Researcher: The target is a zinc finger CHC2-type domain-containing protein from Mucilaginibacter.

Target sequence: MASENIIAHIQAHADLVGISSKVINLTAGRRTLRGDCPFHKDQANSFMVSPEKNIFKCFGCGKEGGPIEFVMDIEQITHAQAVEKLASVVFK

Starting binder: SPAEEAVVDDLEFFDDDDVDQMEKDLDEMEKNPEKIEALLKTTLAGAVLRFVARKLGIASLRRTIRALKRILRILKARKAAARAQ

Modeller: Every structure and every effect on binding here is computed rather than measured.

Researcher: What does L11F+K24R do? Binder L11 rests against target F59, while K24 has no lasting contact.

Modeller: Predicted binding is improved, and both mutations carry forward. F11 still meets target F59. Binder E12 gains a salt bridge to target K53, and binder F13 reaches target V49 and F59. The larger ring may shift its neighbours, but neither mutation is tested alone.

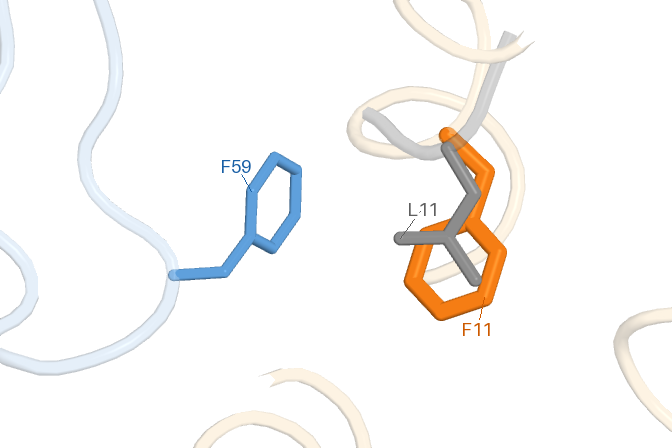
L11F beside target F59, with the old side chain gray, the new one orange and target residues blue. Dashes in these pictures mark polar contacts in a single prediction; some don't hold up in repeat predictions, and the text doesn't count them.

Researcher: And V48E+R54W? Binder V48 lies against target F59, and R54 hydrogen-bonds to the backbone of target F59 and G60.

Modeller: That scores far below the best design so far. The binder cannot be placed reliably, so its contacts are unknown. Burying a charge against an aromatic ring and removing arginine's hydrogen bonds could both be costly.

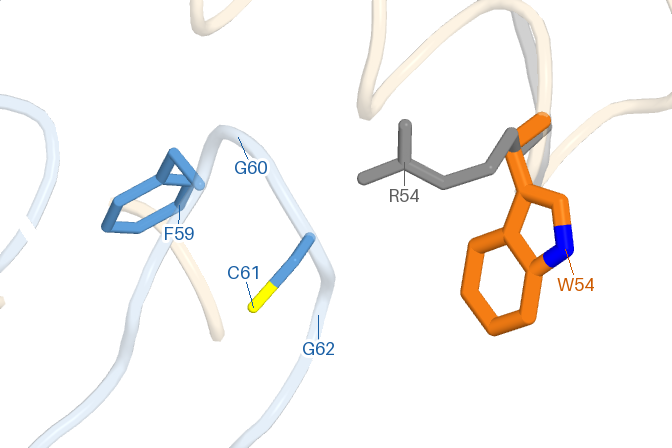
R54W laid onto the earlier pose, with target F59, G60, C61 and G62.

Researcher: What about T43W+L44Y+F51Y? Binder T43 grazes target A44, L44 contacts target R34, and F51 covers target K57 and F59.

Modeller: Predicted binding is sharply reduced. W43 reaches target R34 and Y51 adds a hydrogen bond to target K57, but Y44 disengages, and binder F11 and F13 leave target F59. The new contacts apparently cannot repay the lost packing.

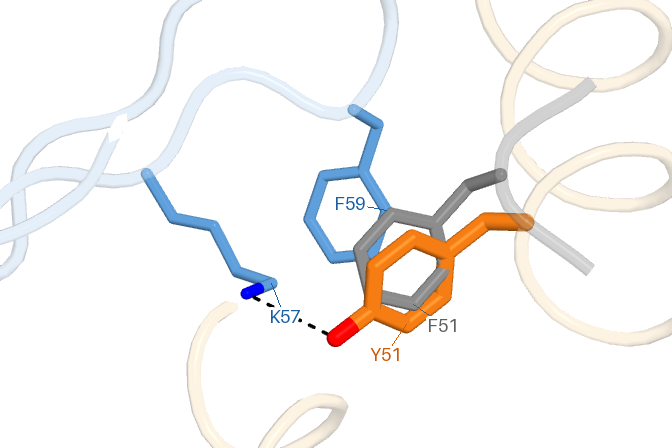
F51Y with target K57 and F59.

Researcher: In D18E+E34A+F51H, binder D18 starts out salt-bridged to target R34, E34 has no steady partner, and F51 sits on target K57 and F59.

Modeller: Predicted binding is essentially unchanged, and the design is not adopted. E18 preserves the bridge, while H51 contacts only target F59. A smaller ring seems able to do much of phenylalanine's job here.

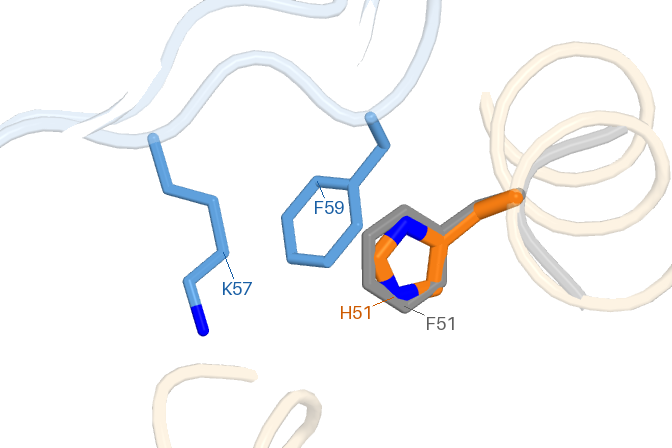
F51H with target K57 and F59.

Researcher: How does F13S+K41E+R54L fare? Binder loop residue F13 spreads over a target patch including T32, M48, I55 and F59. K41 touches target Q43, and R54 bonds to the target backbone.

Modeller: It is predicted to weaken binding greatly. No dependable pose emerges. Losing a broad nonpolar contact along with backbone hydrogen bonds is a plausible cause, though the effects cannot be separated.

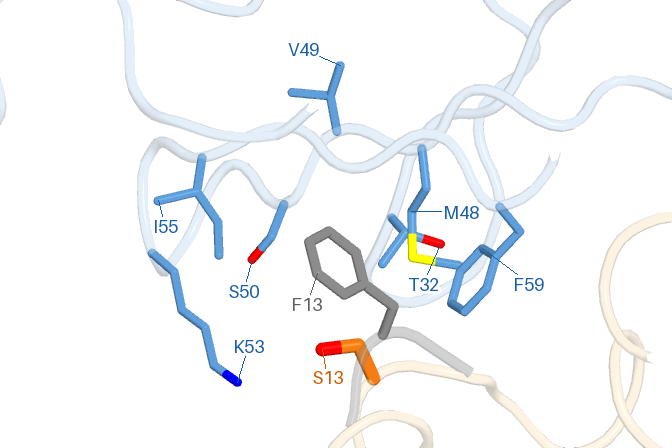
F13S with target residues including T32, M48, I55 and F59.

Researcher: And F13D+T42N+F51W? Binder F13 covers that same patch, T42 brushes target Q43 and A44, and F51 contacts target K57 and F59.

Modeller: This scores above the best design so far and replaces it. D13 forms salt bridges with target R31 and K53, W51 spans target C58, F59 and G62, and N42 stays peripheral. Binder D10 and E12 also gain backbone hydrogen bonds. Aspartate probably suits the positive residues bordering the patch, while tryptophan covers more surface.

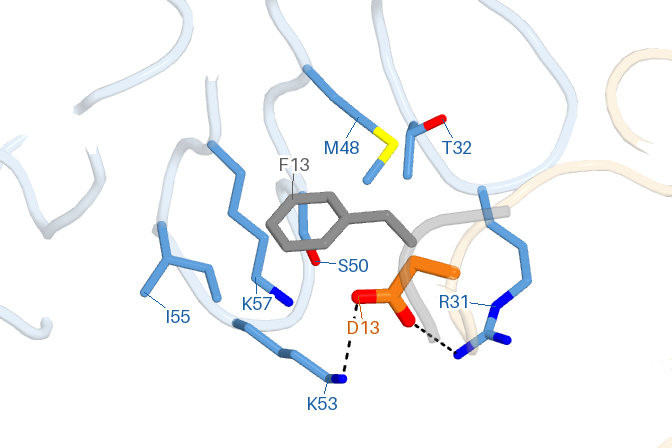
F13D with target residues including R31, T32, M48 and K53.

Researcher: What happens with F11P+D15L? Binder F11 touches target F59, and D15 hydrogen-bonds to the backbone of target R30 and R31.

Modeller: The pair is predicted to be harmful. P11 still meets target F59 and L15 moves onto target M48 and F59, but the backbone bonds of binder D10, E12 and D15 disappear. Proline may distort the first helix, and leucine may pull the loop from its polar partners.

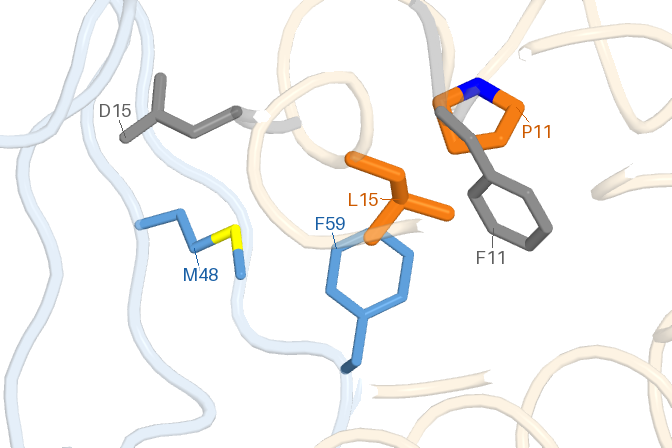
D15L and F11P near target M48 and F59, with the old binder laid onto the new pose.

Researcher: Take D18A+N42Y. Binder D18 pairs with target R34, and N42 skims target Q43 and A44.

Modeller: These are predicted to be harmless, but bring no clear gain and are not kept. A18 loses the salt bridge, while Y42 settles against target Q43. Either the bridge matters little or the tyrosine compensates.

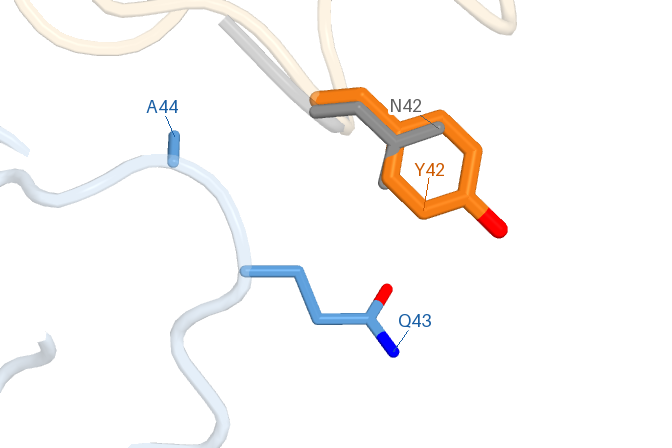
N42Y with target Q43 and A44.

Researcher: What of D9E+R24K+W51H? Binder D9 just reaches target K57, R24 has no stable contact, and W51 lies across target C58, F59 and G62.

Modeller: Predicted binding is reduced. H51 retains only target F59, neither E9 nor K24 engages, and binder D10 loses its salt bridge to target K57. Histidine could stand in for phenylalanine earlier, but it probably lacks tryptophan's reach.

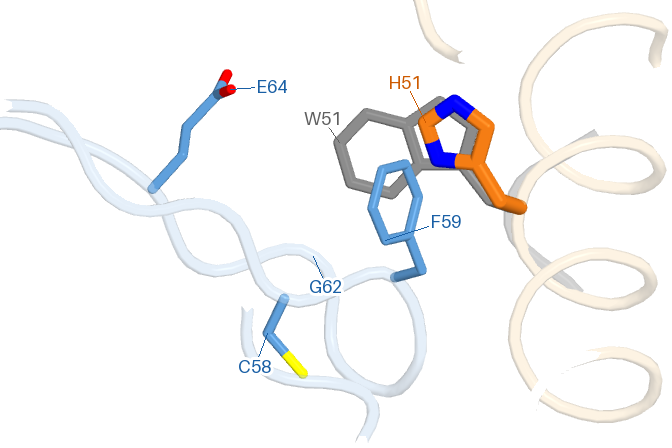
W51H with target C58, F59, G62 and E64.

Researcher: And D18L+R50D? Binder D18 bridges to target R34, and R50 hydrogen-bonds to the backbone of target G60.

Modeller: It scores about level with the best design so far, which stays. L18 leans on target R34, and D50 hardly reaches target F59. Binder R54 gains a bond to the backbone of target F59, perhaps covering for the missing arginine.

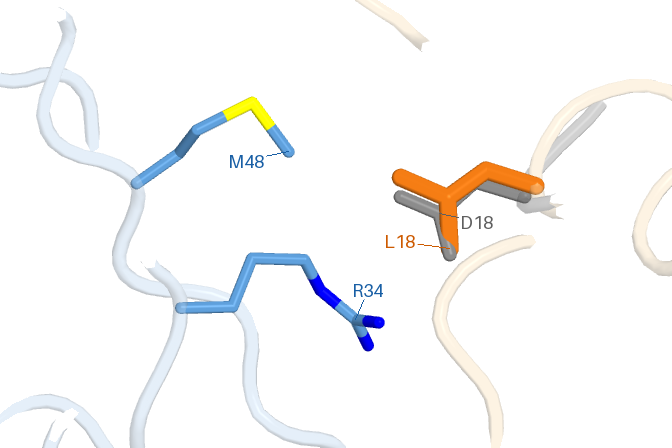
D18L with target R34 and M48.

Researcher: How about D9N+A47G+R54Q? Binder A47 sits against target F59. In this pose D9 only grazes target K57, and R54 the target stretch from F59 to G62.

Modeller: It is predicted to be very harmful. N9 and Q54 make no steady contact, and G47 scarcely meets target F59 and G60. Glycine removes a packing methyl group and may loosen the fourth helix, while glutamine lacks arginine's length and charge.

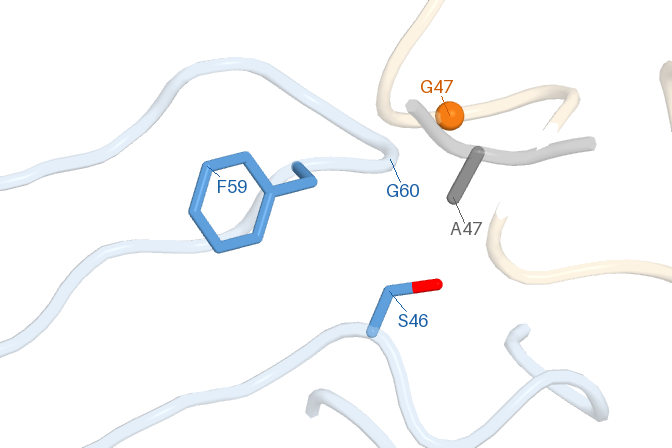
A47G with target S46, F59 and G60.

Researcher: F11L+N42T restores two starting residues. Binder F11 contacts target F59, and N42 lightly touches target Q43 and A44.

Modeller: The pair is predicted to strengthen binding, and both carry forward. Their own contacts look much the same, but binder L44 regains target R34 and binder R54 bonds to the backbone of target F59. The benefit may be indirect, and it suggests position 11 does not need a ring.

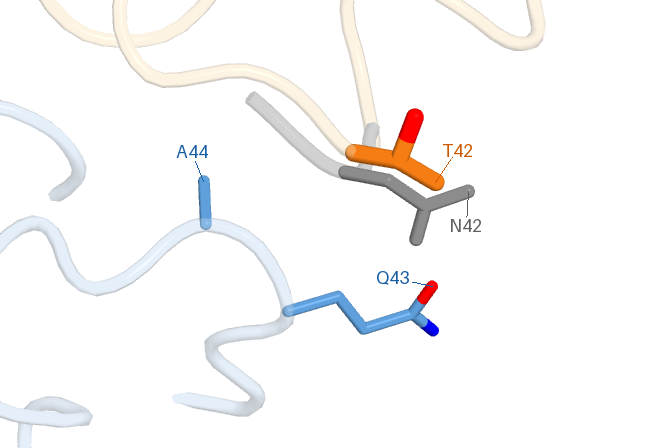
N42T with target Q43 and A44.

Researcher: What does F14Y+K41T do? Binder F14 nestles against target M48 and F59, and K41 against target Q43.

Modeller: It scores below the best design so far. Y14 keeps both partners, while T41 makes only glancing contact. Salt bridges from binder E12 to target K53 and binder D13 to target R31 break, though D13 gains one with target K57. The added hydroxyl may displace the loop.

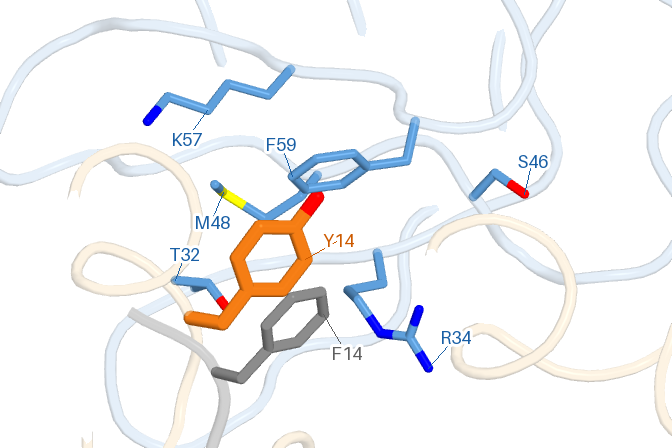
F14Y with target residues including R34, M48 and F59.

Researcher: And D18G+L44P? Binder D18 and L44 both contact target R34, by charge and by packing respectively.

Modeller: Predicted binding is greatly reduced. P44 still touches target R34, G18 disengages, and binder D10, E12 and D13 each lose a polar interaction. Since other replacements at 18 were tolerated, I suspect backbone disruption, as glycine and proline both tend to destabilize helices.

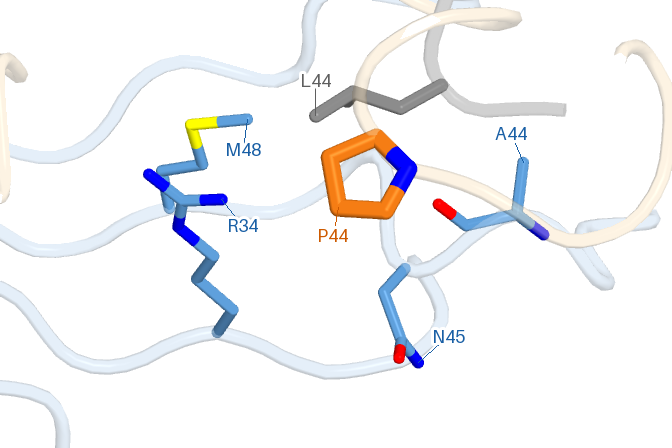
L44P with target R34, A44, N45 and M48.

Researcher: What about F14Y+R54W? Binder F14 contacts target M48 and F59, and R54 bonds to the backbone of target F59 and G60.

Modeller: This scores far below the best design so far. Y14 keeps only target M48, W54 finds no steady partner, and binder R50 loses its bond to target G60. The drop exceeds that of the other F14Y design, which points toward R54W without isolating it.

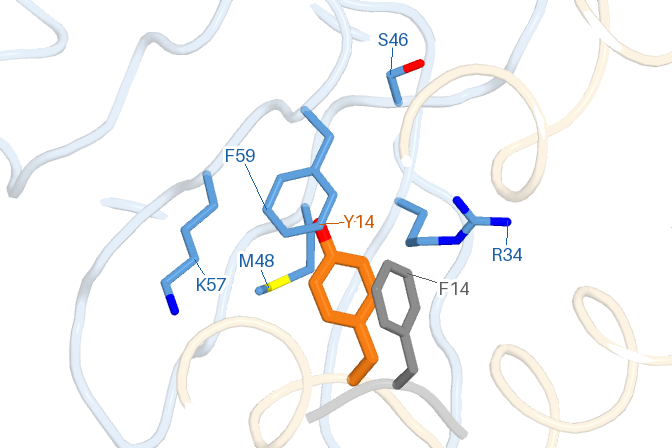
F14Y with target R34, S46, M48, K57 and F59.

Researcher: How does T42G+W51F do? Binder T42 brushes target Q43 and A44, and W51 covers target K57, C58, F59 and G62.

Modeller: It is predicted to weaken binding. G42 remains marginal, F51 reaches only target F59, and binder D13 and R50 each lose a polar contact. That again suggests the larger ring is useful, though glycine may contribute to the loss.

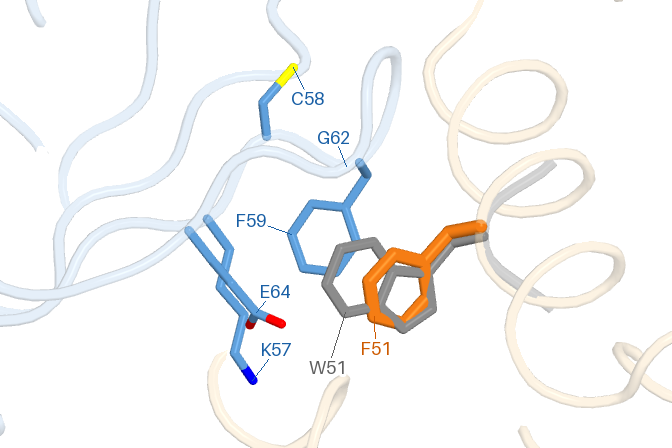
W51F with target K57, C58, F59, G62 and E64.

Researcher: And L11I+T42Q+V48Y? Binder L11 and V48 both press on target F59, while T42 skims target Q43 and A44.

Modeller: Predicted binding is much reduced. I11 and Y48 still meet target F59 and Q42 stays peripheral, so the contacts do not explain it. Tyrosine might be too bulky for valine's place.

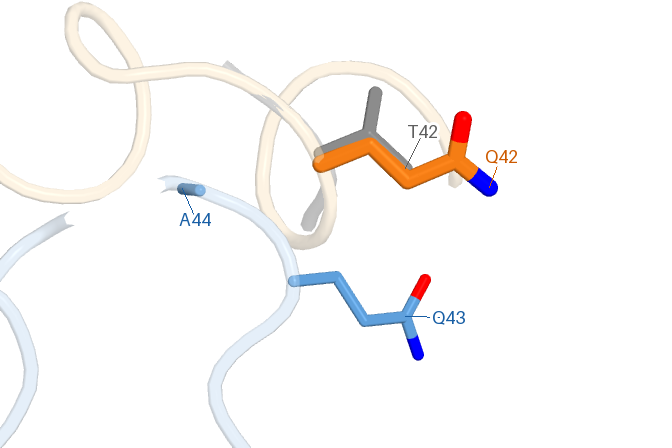
T42Q with target Q43 and A44.

Researcher: Which design is best overall?

Modeller: The one produced by F11L+N42T. It scores far above the start, has a confidently predicted interface, and differs from the start by K24R+F13D+F51W.

Final binder: SPAEEAVVDDLEDFDDDDVDQMERDLDEMEKNPEKIEALLKTTLAGAVLRWVARKLGIASLRRTIRALKRILRILKARKAAARAQ

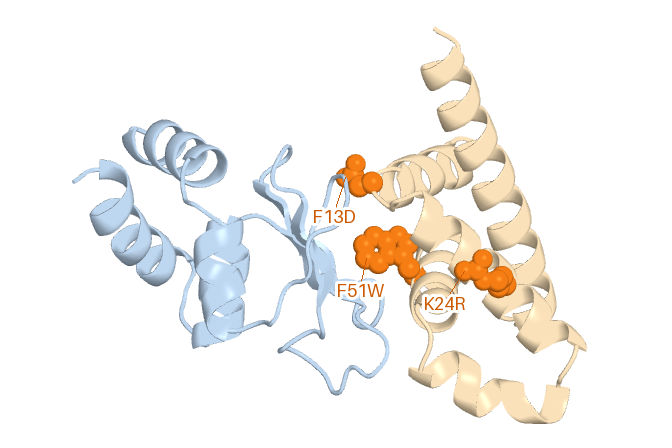
The final complex, with the target pale blue, the binder pale orange and side chains that differ from the start as orange spheres.

Researcher: What does this target want from a binder?

Modeller: The predictions favor a nonpolar cluster around target F59, built from binder L11, F14, A47, V48 and W51, with F14 also covering target M48. Compact side chains seem to suit 47 and 48, and tryptophan's broad ring suits 51.

Beside that cluster they favor an acidic stretch: binder D10 pairs with target K57, E12 with target K53, and D13 with target R31 and K53, while D15 bonds to the backbone of target R30. Binder R54 bonds to the backbone of target F59 and G60, and every design replacing it scores far lower. Binder K55 complements target E64, whereas binder positions 18, 42 and 50 look more forgiving.

The predictions argue against proline or glycine within the contacting helices, charge or bulk at 48, and tyrosine at 14. Since the mutations always come in groups, each of these preferences remains an inference.